# An antibody Fv against a Cucurbita bHLH96-like protein

The target is the transcription factor bHLH96-like from Cucurbita, possibly a single domain of it.

Target sequence: MASTDRSNSSNPNNVIDIEVSMAECHARIKIRCRKFPKQLRKIVSGLHSLRLTVLQLNVSTAHQIALYSFTLKVEEDCALCSEEEISRGVYQLLCRIQEEAFSV

Starting Fv, with each chain numbered sequentially: VH: QVQLQQSGPELVKPGASVKMSCKASGYTFTSQAIGWVKQRTGQGLEWIGEILTQNGDTYYNEKFKDKATLTADKSSNTAYMQLSSLTSEDSAVYFCARLELKVALSMAYWGQGTTVTVSS VL: DIELTQSPASLSASVGETVTITCRASGNIGIIIAWYQQKQGKSPQLLVYKTSNLADGVPSRFSGSGSGTQYSLKINSLQPEDFGSYYCQHFYSDEPDTFGGGTKLEIK

Every structure here is a model, and every statement about binding is a prediction drawn from the modelled interface, not a measurement.

## The heavy-chain loops and light-chain position 91

Trial 1 makes heavy-chain Q54E + A104G. Q54 hydrogen-bonds to the backbone of target L57 and V59 and rests on N58, while A104 sits against target H48. The pair is predicted to weaken binding greatly, and the starting design remains the current lead. No reliable pose emerges. Glutamate lacks glutamine's hydrogen-bond donor and glycine lacks alanine's methyl group, so either could be responsible.

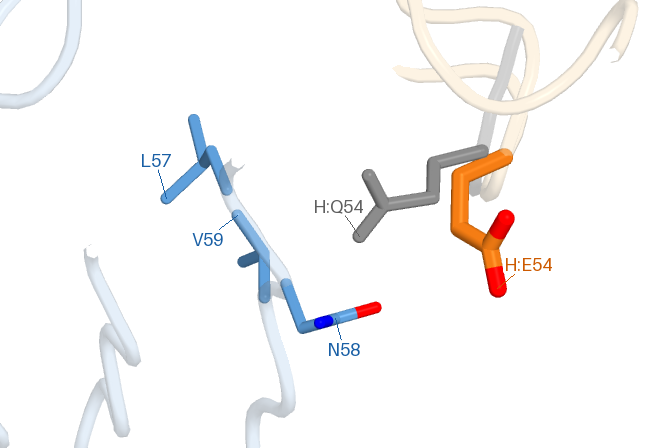
Heavy-chain Q54E overlaid on the earlier pose, with the old side chain gray, the new one orange and target L57, N58 and V59 blue. Each close-up shows one of several predicted models, with close polar atoms joined by dashes; only those that persist from model to model count as bonds in the text.

Trial 2 tests light-chain F91L, where the phenylalanine only grazes target R41. The variant comes out behind in the prediction and is dropped. Its placement is uncertain, and so faint a contact does little to explain the loss.

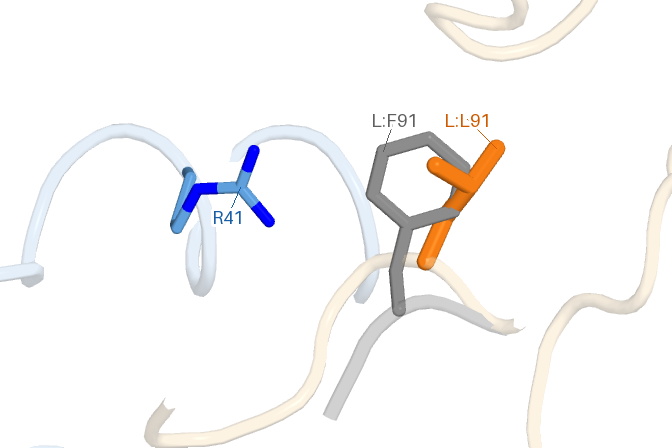
Light-chain F91L overlaid on the earlier pose, near target R41.

Trial 3 combines heavy-chain D57E + light-chain F91L. D57 forms a salt bridge with target K35, and F91 brushes R41. This is expected to be a much weaker binder, with no dependable pose. Since the loss exceeds that from F91L alone, the longer acid probably adds to it, perhaps by carrying its charge past the best spot for K35.

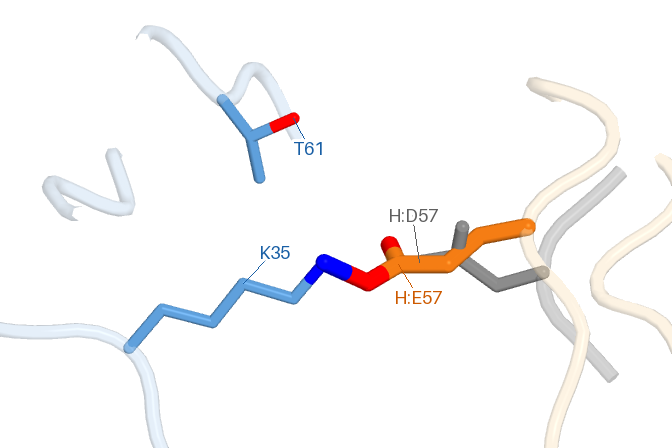
Heavy-chain D57E with target K35 and T61.

Trial 4 makes heavy-chain L101Y. The leucine lies on a hydrophobic patch of target V44, V54 and L57, and its backbone hydrogen-bonds to H48. The substitution is predicted to strengthen binding and becomes the current lead. Tyrosine keeps these contacts, and heavy-chain L52 now reaches target L40. On the light chain, S93 leaves target K42, D97 loses its salt bridge to R41, and D94 moves away from the like-charged target E100. The broad ring likely covers the patch more fully, with the Fv settling a little differently around it.

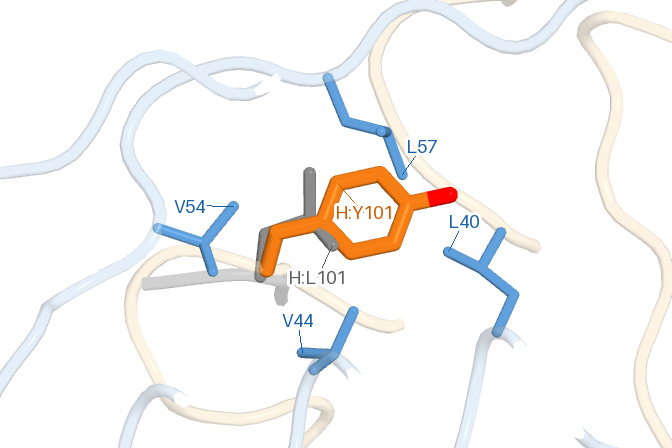
Heavy-chain L101Y among target L40, V44, V54 and L57.

Trial 5 tries heavy-chain A104S at the alanine resting on target H48. It falls far behind the current lead in the prediction. The model cannot place the Fv with confidence, but a hydroxyl may be costly to bury where a plain methyl fits.

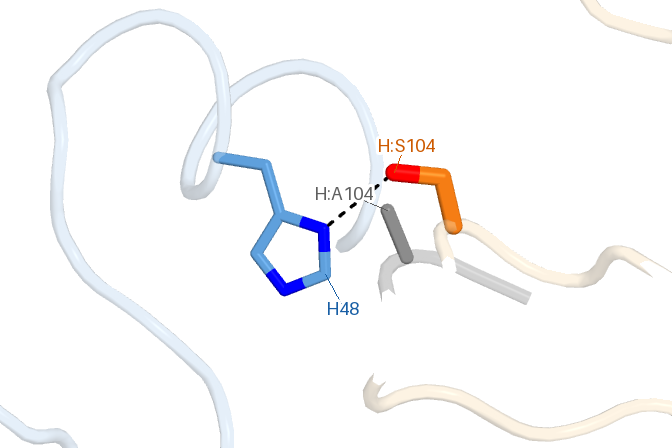
Heavy-chain A104S beside target H48.

Trial 6 pairs heavy-chain N55L + light-chain G30S. N55 only skims target V59, and G30 makes no lasting contact. Predicted binding weakens sharply, and no clear pose is found. Contacts do not account for this. Asparagine and glycine both suit tight turns, so either substitution might distort a loop.

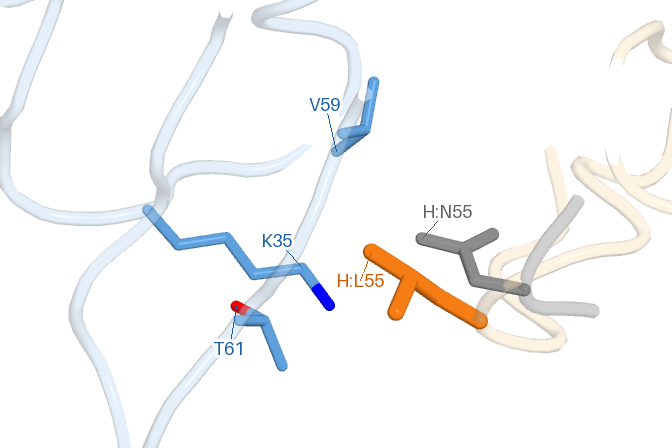
Heavy-chain N55L near target K35, V59 and T61.

Trial 7 makes heavy-chain A104T, again at the contact with target H48. The variant is expected to be a far weaker binder and has no trustworthy pose. Taken with serine, threonine suggests that this site tolerates little added bulk or polarity.

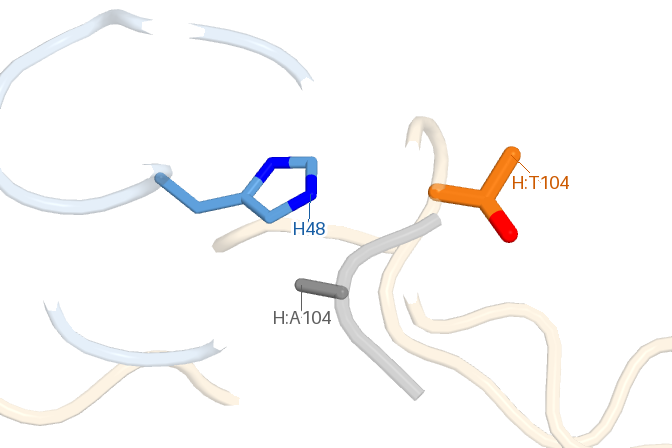
Heavy-chain A104T overlaid on the earlier pose, beside target H48.

## Light-chain CDR3 and heavy-chain CDR2

Trial 8 introduces light-chain F91E. In the current lead, F91 lies against target R41 and hydrogen-bonds to it through the backbone. The substitution is predicted to weaken binding severely, leaving the pose unresolved. An acid beside an arginine looks attractive, but this position may be too enclosed to accept a charge in place of a hydrophobic group.

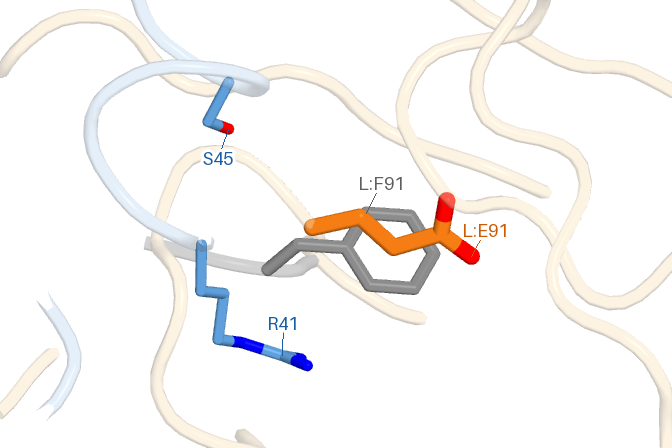
Light-chain F91E overlaid on the earlier pose, near target R41 and S45.

Trial 9 moves along the loop to light-chain Y92D. The tyrosine leans on target K42 and hydrogen-bonds to E100. This variant comes out far behind in the prediction, without a convincing pose. Aspartate probably gives up the ring's packing while bringing negative charge toward the target's E100.

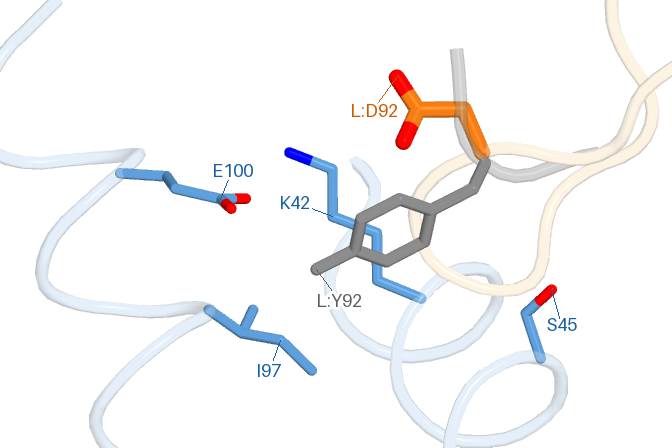
Light-chain Y92D overlaid on the earlier pose, with target K42, S45, I97 and E100.

Trial 10 makes light-chain S93D, at a serine with no persistent target contact in the current lead. A much weaker binder is expected, and the pose is again uncertain. No lost side-chain contact explains it, although the neighboring light-chain D94 and E95 are already acidic and another charge might unsettle the loop.

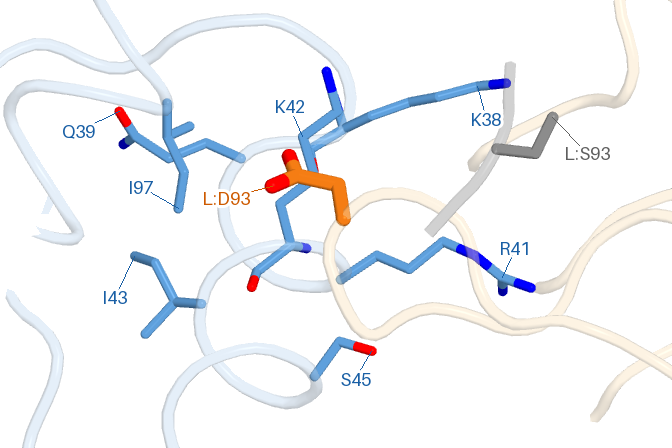
Light-chain S93D overlaid on the earlier pose, near target K38, R41, K42 and S45.

Trial 11 makes heavy-chain L52V, where the leucine touches target L40. The variant comes out ahead in the prediction and takes over as the current lead. Valine still meets L40, and light-chain Y92 gains contact with target S45, though heavy-chain K102 loses a backbone hydrogen bond to target V54. The shorter side chain may preserve the hydrophobic contact while letting the surfaces fit together more easily.

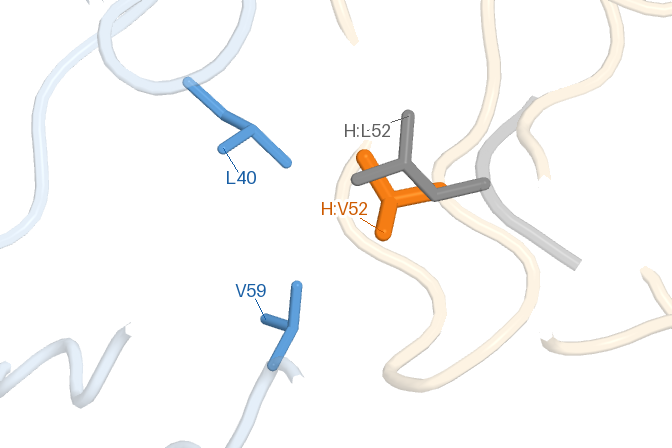
Heavy-chain L52V with target L40 and V59.

Trial 12 tests light-chain Y92G, removing a ring that now lies across target K42 and S45. It is predicted to weaken binding and is not kept. Glycine makes only a glancing contact with target R41. Both replacements at this position lose the ring, which suggests that its packing against the target helix matters.

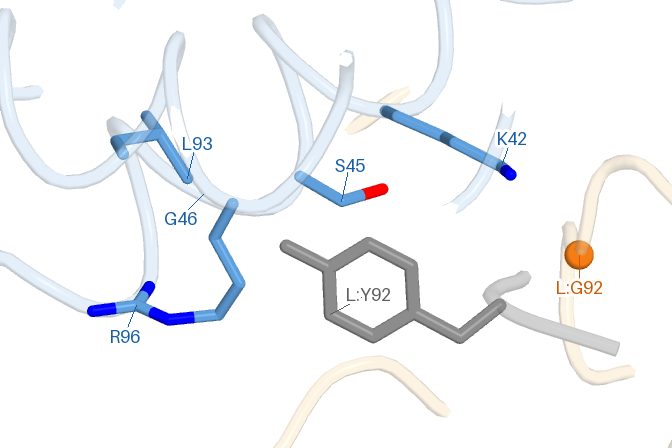
Light-chain Y92G near target K42, S45, G46, L93 and R96.

Trial 13 joins heavy-chain D57L + light-chain S93D. D57 both touches target K35 and pairs with its charge, while S93 has no stable partner. The combination lands far behind in the prediction, with no reliable pose. Leucine cannot form the salt bridge, but S93D was already very unfavorable alone, so the cost of D57L cannot be separated out.

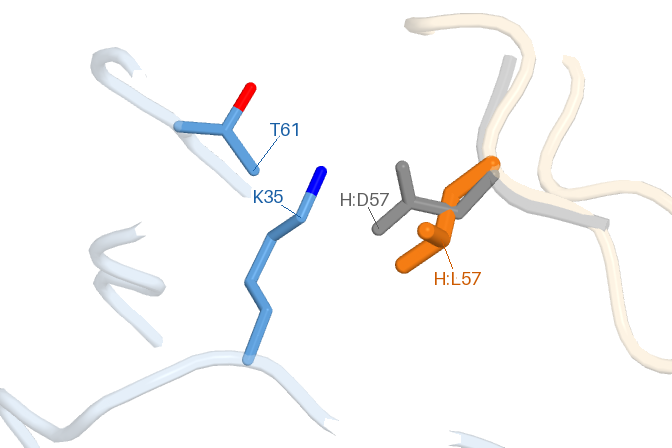
Heavy-chain D57L overlaid on the earlier pose, with target K35 and T61.

## Around the target helix and its neighboring strand

Trial 14 combines heavy-chain Y59S + light-chain I32L. Y59 rests on target K38, and I32 on target H48. The result is expected to be a stronger binder, and both substitutions pass into the current lead. Serine still touches K38, while leucine sits on target S45, one helical turn from H48. Less bulk beside the lysine or a better-shaped fit on the helix could each help, and the trial does not tell them apart.

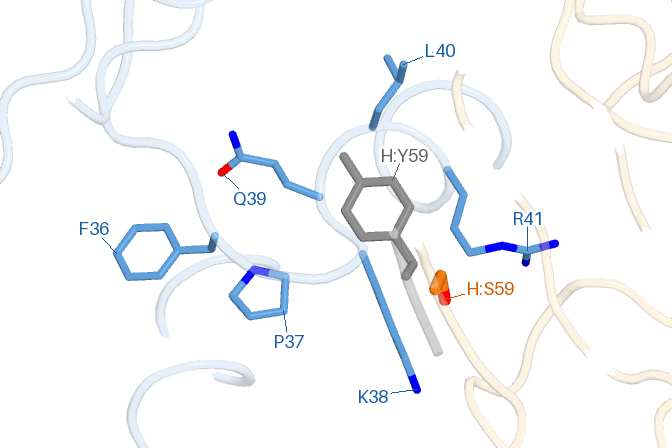
Heavy-chain Y59S beside the target stretch from F36 to R41, including K38.

Trial 15 makes light-chain D94P. The aspartate forms a salt bridge with target K42, lies against K38 and hydrogen-bonds to K38 through its backbone. The substitution is predicted to strengthen binding and is carried forward. Proline has no steady target contact in this model. However, heavy-chain Q54 gains a hydrogen bond to the backbone of target L57 and contact with N58, and the backbone of light-chain F91 bonds to target S45. Proline may hold the loop in a useful shape, which could outweigh a salt bridge near the solvent.

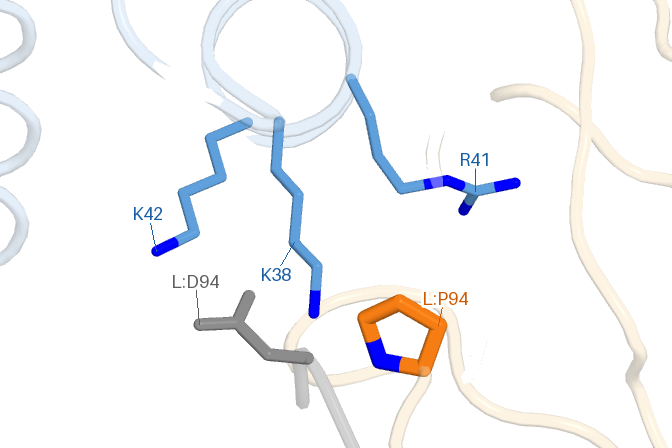
Light-chain D94P near target K38, R41 and K42.

Trial 16 brings together heavy-chain K102S + light-chain F91L. In the current lead, K102 again shares a backbone hydrogen bond with target V54 and touches L55, while the backbone of F91 bonds to target S45. The pair comes out ahead in the prediction and is retained. Both backbone bonds survive, although the L55 contact goes, as does the bond from heavy-chain Q54 to target L57. Shedding a flexible positive side chain near a fairly basic surface may help. F91L was unfavorable in the starting design, so either K102S outweighs it or the intervening substitutions have changed its effect.

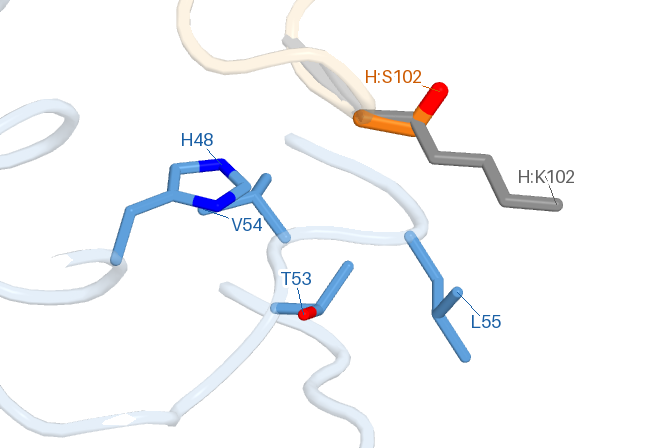
Heavy-chain K102S with target H48, T53, V54 and L55.

## The resulting complex

The best design overall is the one from trial 16, carrying heavy-chain L52V + Y59S + L101Y + K102S and light-chain I32L + F91L + D94P. It is expected to be a much stronger binder than the starting Fv, and its interface is modelled with confidence.

Final Fv: VH: QVQLQQSGPELVKPGASVKMSCKASGYTFTSQAIGWVKQRTGQGLEWIGEIVTQNGDTSYNEKFKDKATLTADKSSNTAYMQLSSLTSEDSAVYFCARLEYSVALSMAYWGQGTTVTVSS VL: DIELTQSPASLSASVGETVTITCRASGNIGILIAWYQQKQGKSPQLLVYKTSNLADGVPSRFSGSGSGTQYSLKINSLQPEDFGSYYCQHLYSPEPDTFGGGTKLEIK

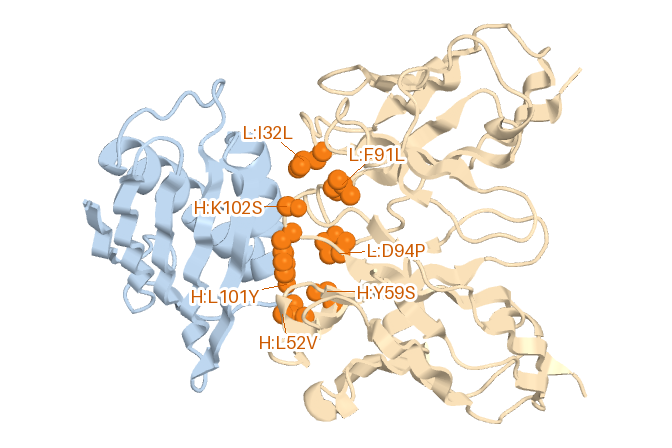
The whole final complex, with the target pale blue, the binder pale orange and the side chains that differ from the start as orange spheres.

## What this target wants

The predictions favor hydrophobic coverage of the surface between the target's helix and strands. Tyrosine at heavy-chain 101 covers target V44, V54 and L57, a compact valine at heavy-chain 52 meets L40, and heavy-chain L105 lies on R41 and V44. Heavy-chain 104 does best as alanine against target H48. Heavy-chain 102 bonds to target V54 through its backbone, so a small serine suffices.

Polar contacts surround this core in the final model. Heavy-chain E50 pairs with target R41, heavy-chain D57 with K35, and light-chain E95 with K38. Heavy-chain Q54 bonds to the backbone of target V59, and light-chain K50 to H48 and T53. None of these was substituted alone, so their individual worth is uncertain.

On the light chain, the predictions favor a hydrophobic residue at 91, tyrosine at 92 and proline at 94, which touches target R41 in the final model, along with an aliphatic residue at 32 against target S45. They disfavor new acids at light-chain 91 to 93 despite the nearby basic target residues, removal of the ring at light-chain 92, and hydroxyl-bearing side chains at heavy-chain 104.